Nanobody variants against a lichenan-specific phosphotransferase IIB component

The target is the lichenan-specific phosphotransferase enzyme IIB component from Bacillales, part of a bacterial sugar uptake system.

Target sequence: MNILLVCAGGISTSILEKSIRDAFGPERADWKVEAHPVDQLEALIDDFDVVLLGPQIRHKLRAVEKTCAAKGKPCEVIDSRDYALSKGDKVLKRAIELAGA

Starting nanobody, 121 residues: QVQLVESGGALVQPGGSLRLSCAASGFTVSTSYVRWYRQAPGKEREWVAYINGKTGFISYEDSVKGRFTISRDDARNTVYLQMNSLKPEDTAVYYCAKRRIDSNNRLEMSWGQGTQVTVSS

Predicted structure:
Amino acid sequence: MNILLVCAGGISTSILEKSIRDAFGPERADWKVEAHPVDQLEALIDDFDVVLLGPQIRHKLRAVEKTCAAKGKPCEVIDSRDYALSKGDKVLKRAIELAGA
Amino acid sequence: QVQLVESGGALVQPGGSLRLSCAASGFTVSTSYVRWYRQAPGKEREWVAYINGKTGFISYEDSVKGRFTISRDDARNTVYLQMNSLKPEDTAVYYCAKRRIDSNNRLEMSWGQGTQVTVSS
Repeated sequence: MNILLVCAGGISTSILEKSIRDAFGPERADWKVEAHPVDQLEALIDDFDVVLLGPQIRHKLRAVEKTCAAKGKPCEVIDSRDYALSKGDKVLKRAIELAGA
Repeated sequence: QVQLVESGGALVQPGGSLRLSCAASGFTVSTSYVRWYRQAPGKEREWVAYINGKTGFISYEDSVKGRFTISRDDARNTVYLQMNSLKPEDTAVYYCAKRRIDSNNRLEMSWGQGTQVTVSS
């Protein structure tokens, strides 16, 4: 499973990205997570299965969901507390649930 | 055992209307992403409409926007596609679909059998 994190930019998403990757474990060694600015969504979306939005860009959810729907990809805003605390295991669990929704 | 069963496809004249149904079992439409696709003869399957069951967000492919309406009935666990102002280029097999993750952590699309829509004079 390939997880795209979209954000406004900045360092805090990189910390969460690593925390999610660390939560993969050996059974998910072929999974990936990448953080990118939201303006690169259309160029990258075909390479990913689920799209998660940083809470700072929550106001862009409608536009992001439209792009994702056209590609059959689910998307969701990351819980603000999980984002702020870099809860990679909780964000990963939510991404797995979202992929099967 | 995710299952989707489409119905309501028919032969109609240009300008006519049809309502397609997607009866779902093994999952709940009100918490799922349900999609309509279509495949015309000799063409690739193309996305038509999308509903996020949890939020109610809806999106349409540009060529059907304003003519097609996706909706759902949570009590019947069914998604609908109301098709108005039908054109010959709408002729296709229509599928509803839902994503699932299999026991090997792979993403799959679960498809219905399809229902044929033919728009012809």

Numbering is sequential along each chain. The site includes a target helix bearing E65, K66, A69 and A70, the loop and strand from G72 to E76, loop residues W31 and D49, and the C-terminal stretch from R94 to A101. All structures and outcomes are computed, with nothing measured in a lab. Each candidate is made from, and compared with, the incumbent, the best design so far.

Is Y33S with R99L favourable or unfavourable for binding?

Prediction: Strongly unfavourable. In CDR1, Y33 lies against target P74, L98 and A101 and hydrogen-bonds to the C75 backbone. In CDR3, R99 also meets target P74 and bonds to the D49 backbone. The candidate cannot be placed reliably. The shorter replacements probably lose these bonds, but their effects cannot be separated.

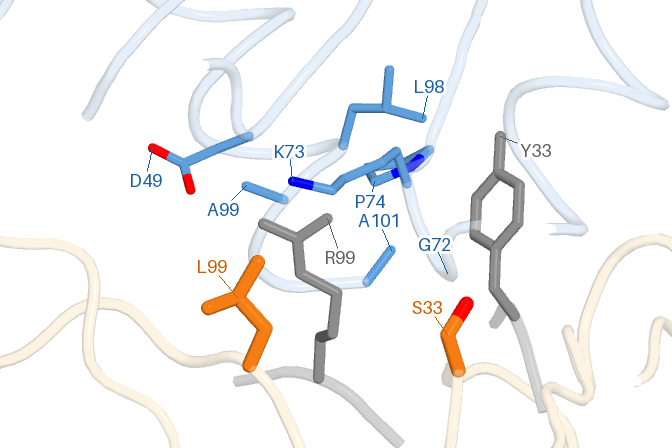
R99L and Y33S near target D49, P74 and A101, with old side chains gray, new ones orange and target residues blue. The close-ups each come from a single predicted structure, whose polar contacts are dashed; the text counts only contacts that most of the models share.

Would the nanobody bind better or worse after S32I?

Prediction: Worse. S32 in CDR1 only grazes target A101. The isoleucine variant has no dependable pose, and that faint contact does not explain the loss.

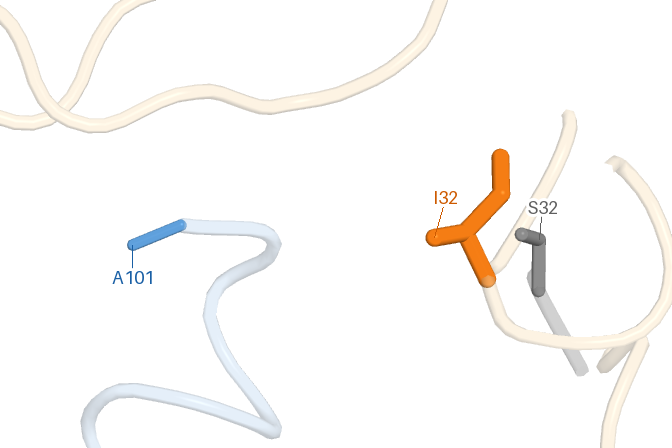
S32I beside target A101.

Does the L107Y variant lose affinity for the target?

Prediction: Yes, affinity is lost. L107 in CDR3 rests against target D49 and A99. A long, rigid ring may fit poorly here, though the new contacts are uncertain.

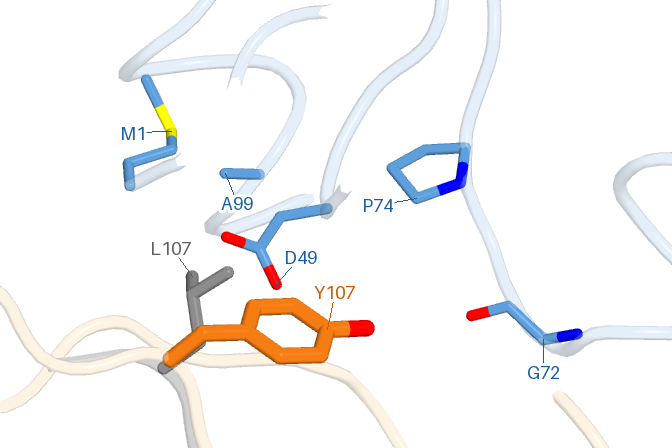
L107Y with target M1, D49 and A99.

Does the candidate with T55N and R99Q outperform the incumbent in binding?

Prediction: No, it underperforms. T55 in CDR2 hardly reaches target E65, whereas R99 engages target D49 and P74. Losing arginine's reach and charge is a plausible cause, but there is no trustworthy pose and neither mutation is tested alone.

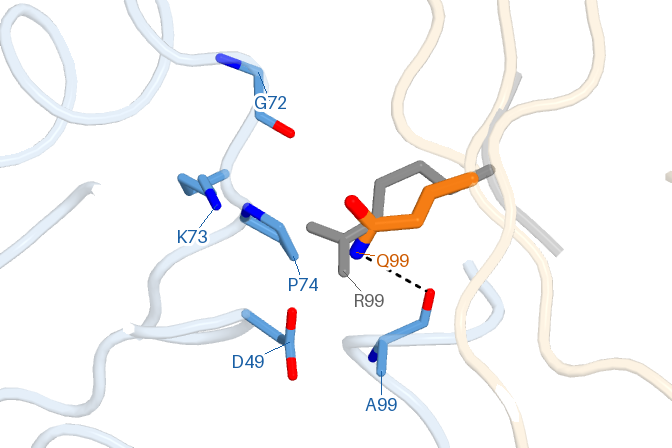
R99Q with target D49, G72 and P74.

Is F57Y with R99N favourable or unfavourable for binding?

Prediction: Unfavourable. F57 in CDR2 lies along target R62, E65 and K66. Tyrosine adds a hydroxyl to that ring, while asparagine at 99 is probably too short to reach the target's D49 backbone. The complex is uncertain, and either could be responsible.

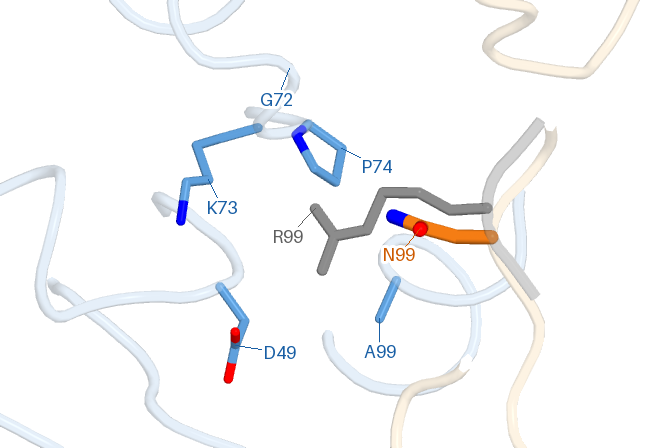
R99N with target D49, G72 and P74.

Would binding be better or worse after Y33M?

Prediction: Worse. No convincing arrangement emerges. Methionine is hydrophobic but has neither a flat ring nor a hydroxyl, which suggests that hydrophobicity alone is insufficient beside target P74 and C75.

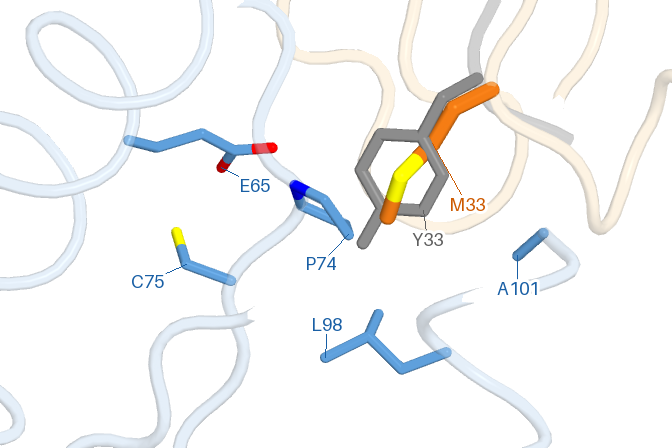
Y33M among target P74, C75, L98 and A101.

Does the T55Y variant lose affinity?

Prediction: Yes, it does. The small threonine merely brushes target E65. Tyrosine may crowd this edge of the interface, although no reliable structure confirms it.

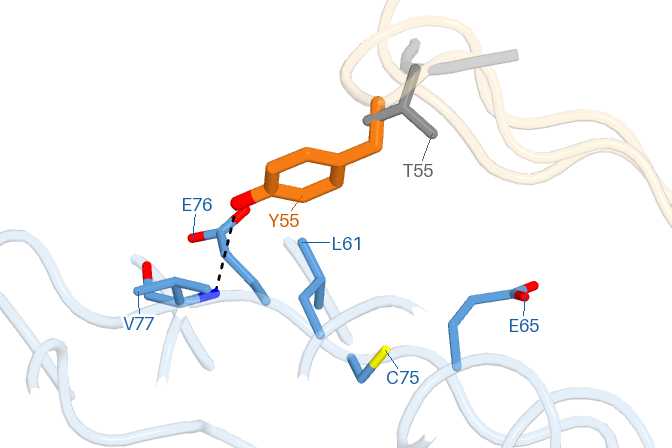
T55Y near target L61, E65 and E76.

Does the K54R variant outperform the incumbent in binding?

Prediction: Yes, it does, and becomes the incumbent. K54 in CDR2 sits near the like charge of target R94. Arginine keeps that neighbour but adds a salt bridge to target E76, probably helped by its broad guanidinium group. Binder Y50 also gains contact with target E65.

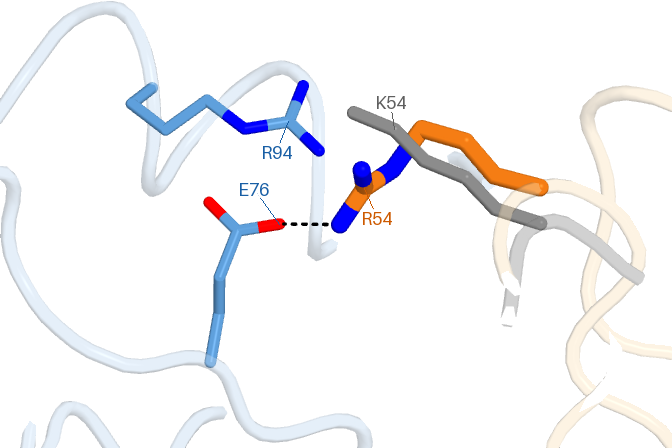
K54R with target E76 and R94.

Is S32V with Y50V favourable or unfavourable for binding?

Prediction: Strongly favourable, and both are carried forward. V32 settles against target A101, which serine only skims. In CDR2, Y50 hydrogen-bonds to target E65 and leans on E65 and A69, while V50 scarcely reaches A69. Binder Y33 now touches and bonds to E65, and R99 gains a bond to the target's A99 backbone. In exchange, binder Y33 leaves target L98, binder F57 leaves target R62, and binder R35 loses its bond to the target's G72 backbone. Removing the large ring may let the neighbouring residues seat better.

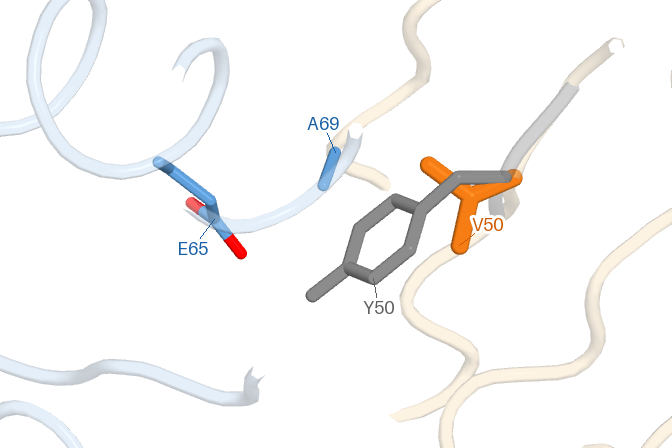
Y50V beside target E65 and A69.

Would the nanobody bind better or worse after V50Y?

Prediction: Much worse. Restoring tyrosine opposite target A69, with V32 still present, leaves no credible pose. This points to the smaller residue at 50 as important to the preceding gain, even though it makes less direct contact.

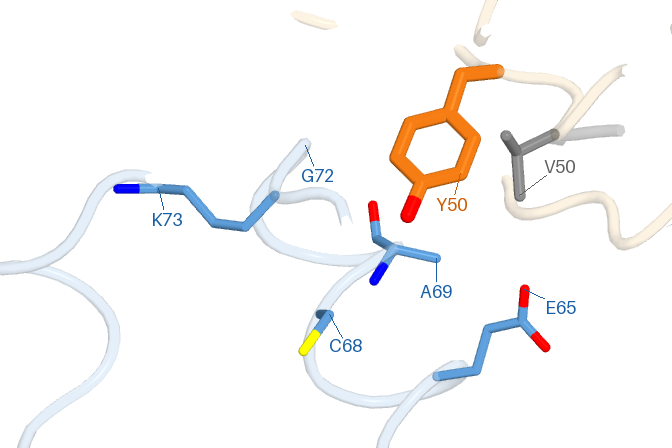
V50Y with target E65, A69 and G72.

Does the V32S variant lose affinity?

Prediction: No, affinity is about the same, and the incumbent keeps V32. Serine makes only glancing contact with target A101. Binder Y33 and N52 lose their bonds to target E65, while V50 sits closer against target A69. The earlier gain therefore appears to come mainly from Y50V, and not to depend on the bond between Y33 and E65.

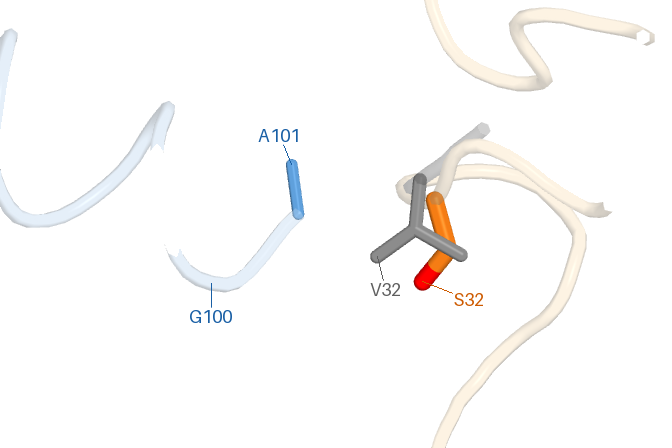
V32S beside target G100 and A101.

Does the N52H variant outperform the incumbent in binding?

Prediction: No, it falls far behind. N52 in CDR2 hydrogen-bonds to target E65, and the histidine variant cannot be positioned with confidence. Since V32S loses that bond at no clear cost, the ring's bulk or shape is the likelier problem.

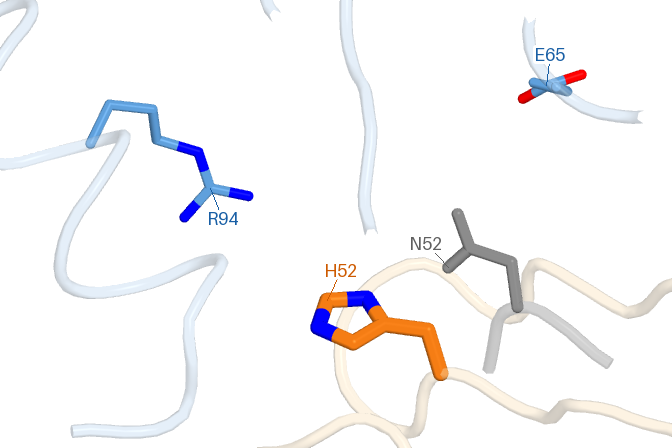
N52H with target E65 and R94.

Is F57Q with S59W favourable or unfavourable for binding?

Prediction: Strongly unfavourable. F57 covers target E65 and K66, and nearby S59 lightly touches target K66 and A69. The new geometry is unresolved. Losing the aromatic face at 57, crowding the helix with tryptophan, or both could be responsible.

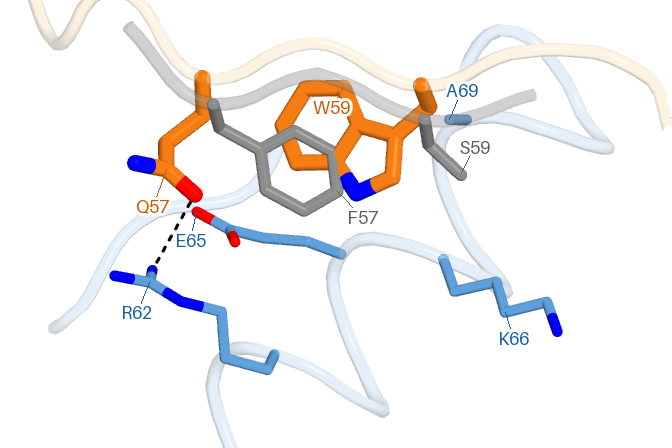
S59W and F57Q along target R62, E65, K66 and A69.

Would binding be better or worse after L107V?

Prediction: Better, and the mutation is kept. In the incumbent, L107 contacts target M1, D49 and A99. Valine retains only D49, while binder R99 gains contact with target G100. A compact side chain may let CDR3 sit closer, consistent with the earlier loss for bulky tyrosine.

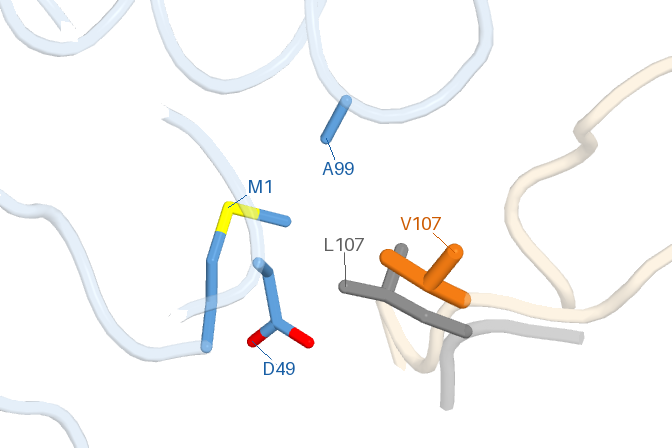
L107V with target M1, D49 and A99.

Does the variant with F57H and K98Y lose affinity?

Prediction: Yes, a great deal. Histidine puts a smaller, more polar ring where F57 meets target E65 and K66. Tyrosine replaces the CDR3 lysine that hydrogen-bonds to the target's G100 backbone. No firm pose results, and neither mutation can be singled out.

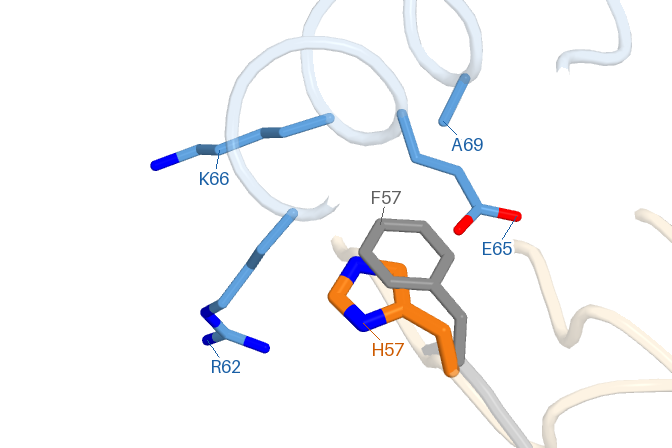
F57H, laid onto the earlier design's pose, with target R62, E65, K66 and A69.

Does the F57K variant outperform the incumbent in binding?

Prediction: No, it underperforms by a wide margin. Lysine could in principle pair with target E65, but it would also approach the positive R62 and K66. Its placement is uncertain, and phenylalanine's flat, nonpolar face probably suits the carbon stems of these side chains better.

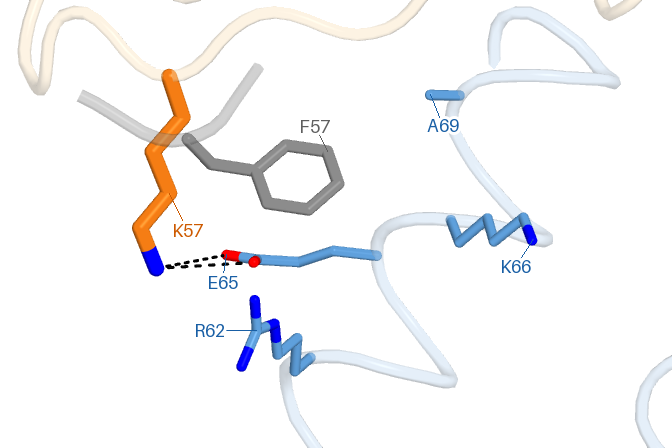
F57K near target R62, E65 and K66.

The best design overall carries S32V, Y50V, K54R and L107V. It has a confidently modelled interface and is predicted to bind far better than the start.

Final sequence: QVQLVESGGALVQPGGSLRLSCAASGFTVSTVYVRWYRQAPGKEREWVAVINGRTGFISYEDSVKGRFTISRDDARNTVYLQMNSLKPEDTAVYYCAKRRIDSNNRVEMSWGQGTQVTVSS

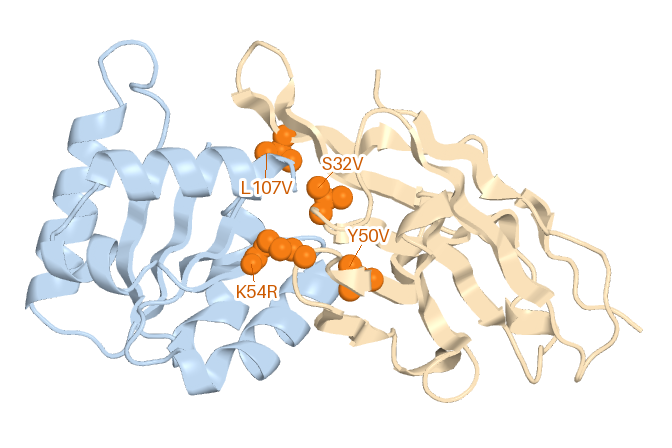
The final complex, with the target pale blue, the binder pale orange and side chains that differ from the start as orange spheres.

What does this target want from a binder?

The predictions favour aromatic residues at binder positions 33 and 57: tyrosine against target E65, P74, C75 and A101, and phenylalanine across target E65 and K66. They favour a small polar asparagine at 52, facing target E65, and arginine at 54 to reach target E76. The long, basic K98 and R99 of CDR3 bond to the target backbone, K98 at G100 and R99 at D49, G72 and A99. Both look worth keeping, although they are only ever changed alongside other mutations. Binder W47, I101 and N105 add contacts that remain untested.

Around these anchors, the predictions favour compact side chains: valine at binder positions 50 and 107, and either valine or serine at 32. They disfavour tyrosine at 50, 55 or 107, isoleucine at 32, histidine at 52, and trading the rings at 33 and 57 for flexible chains.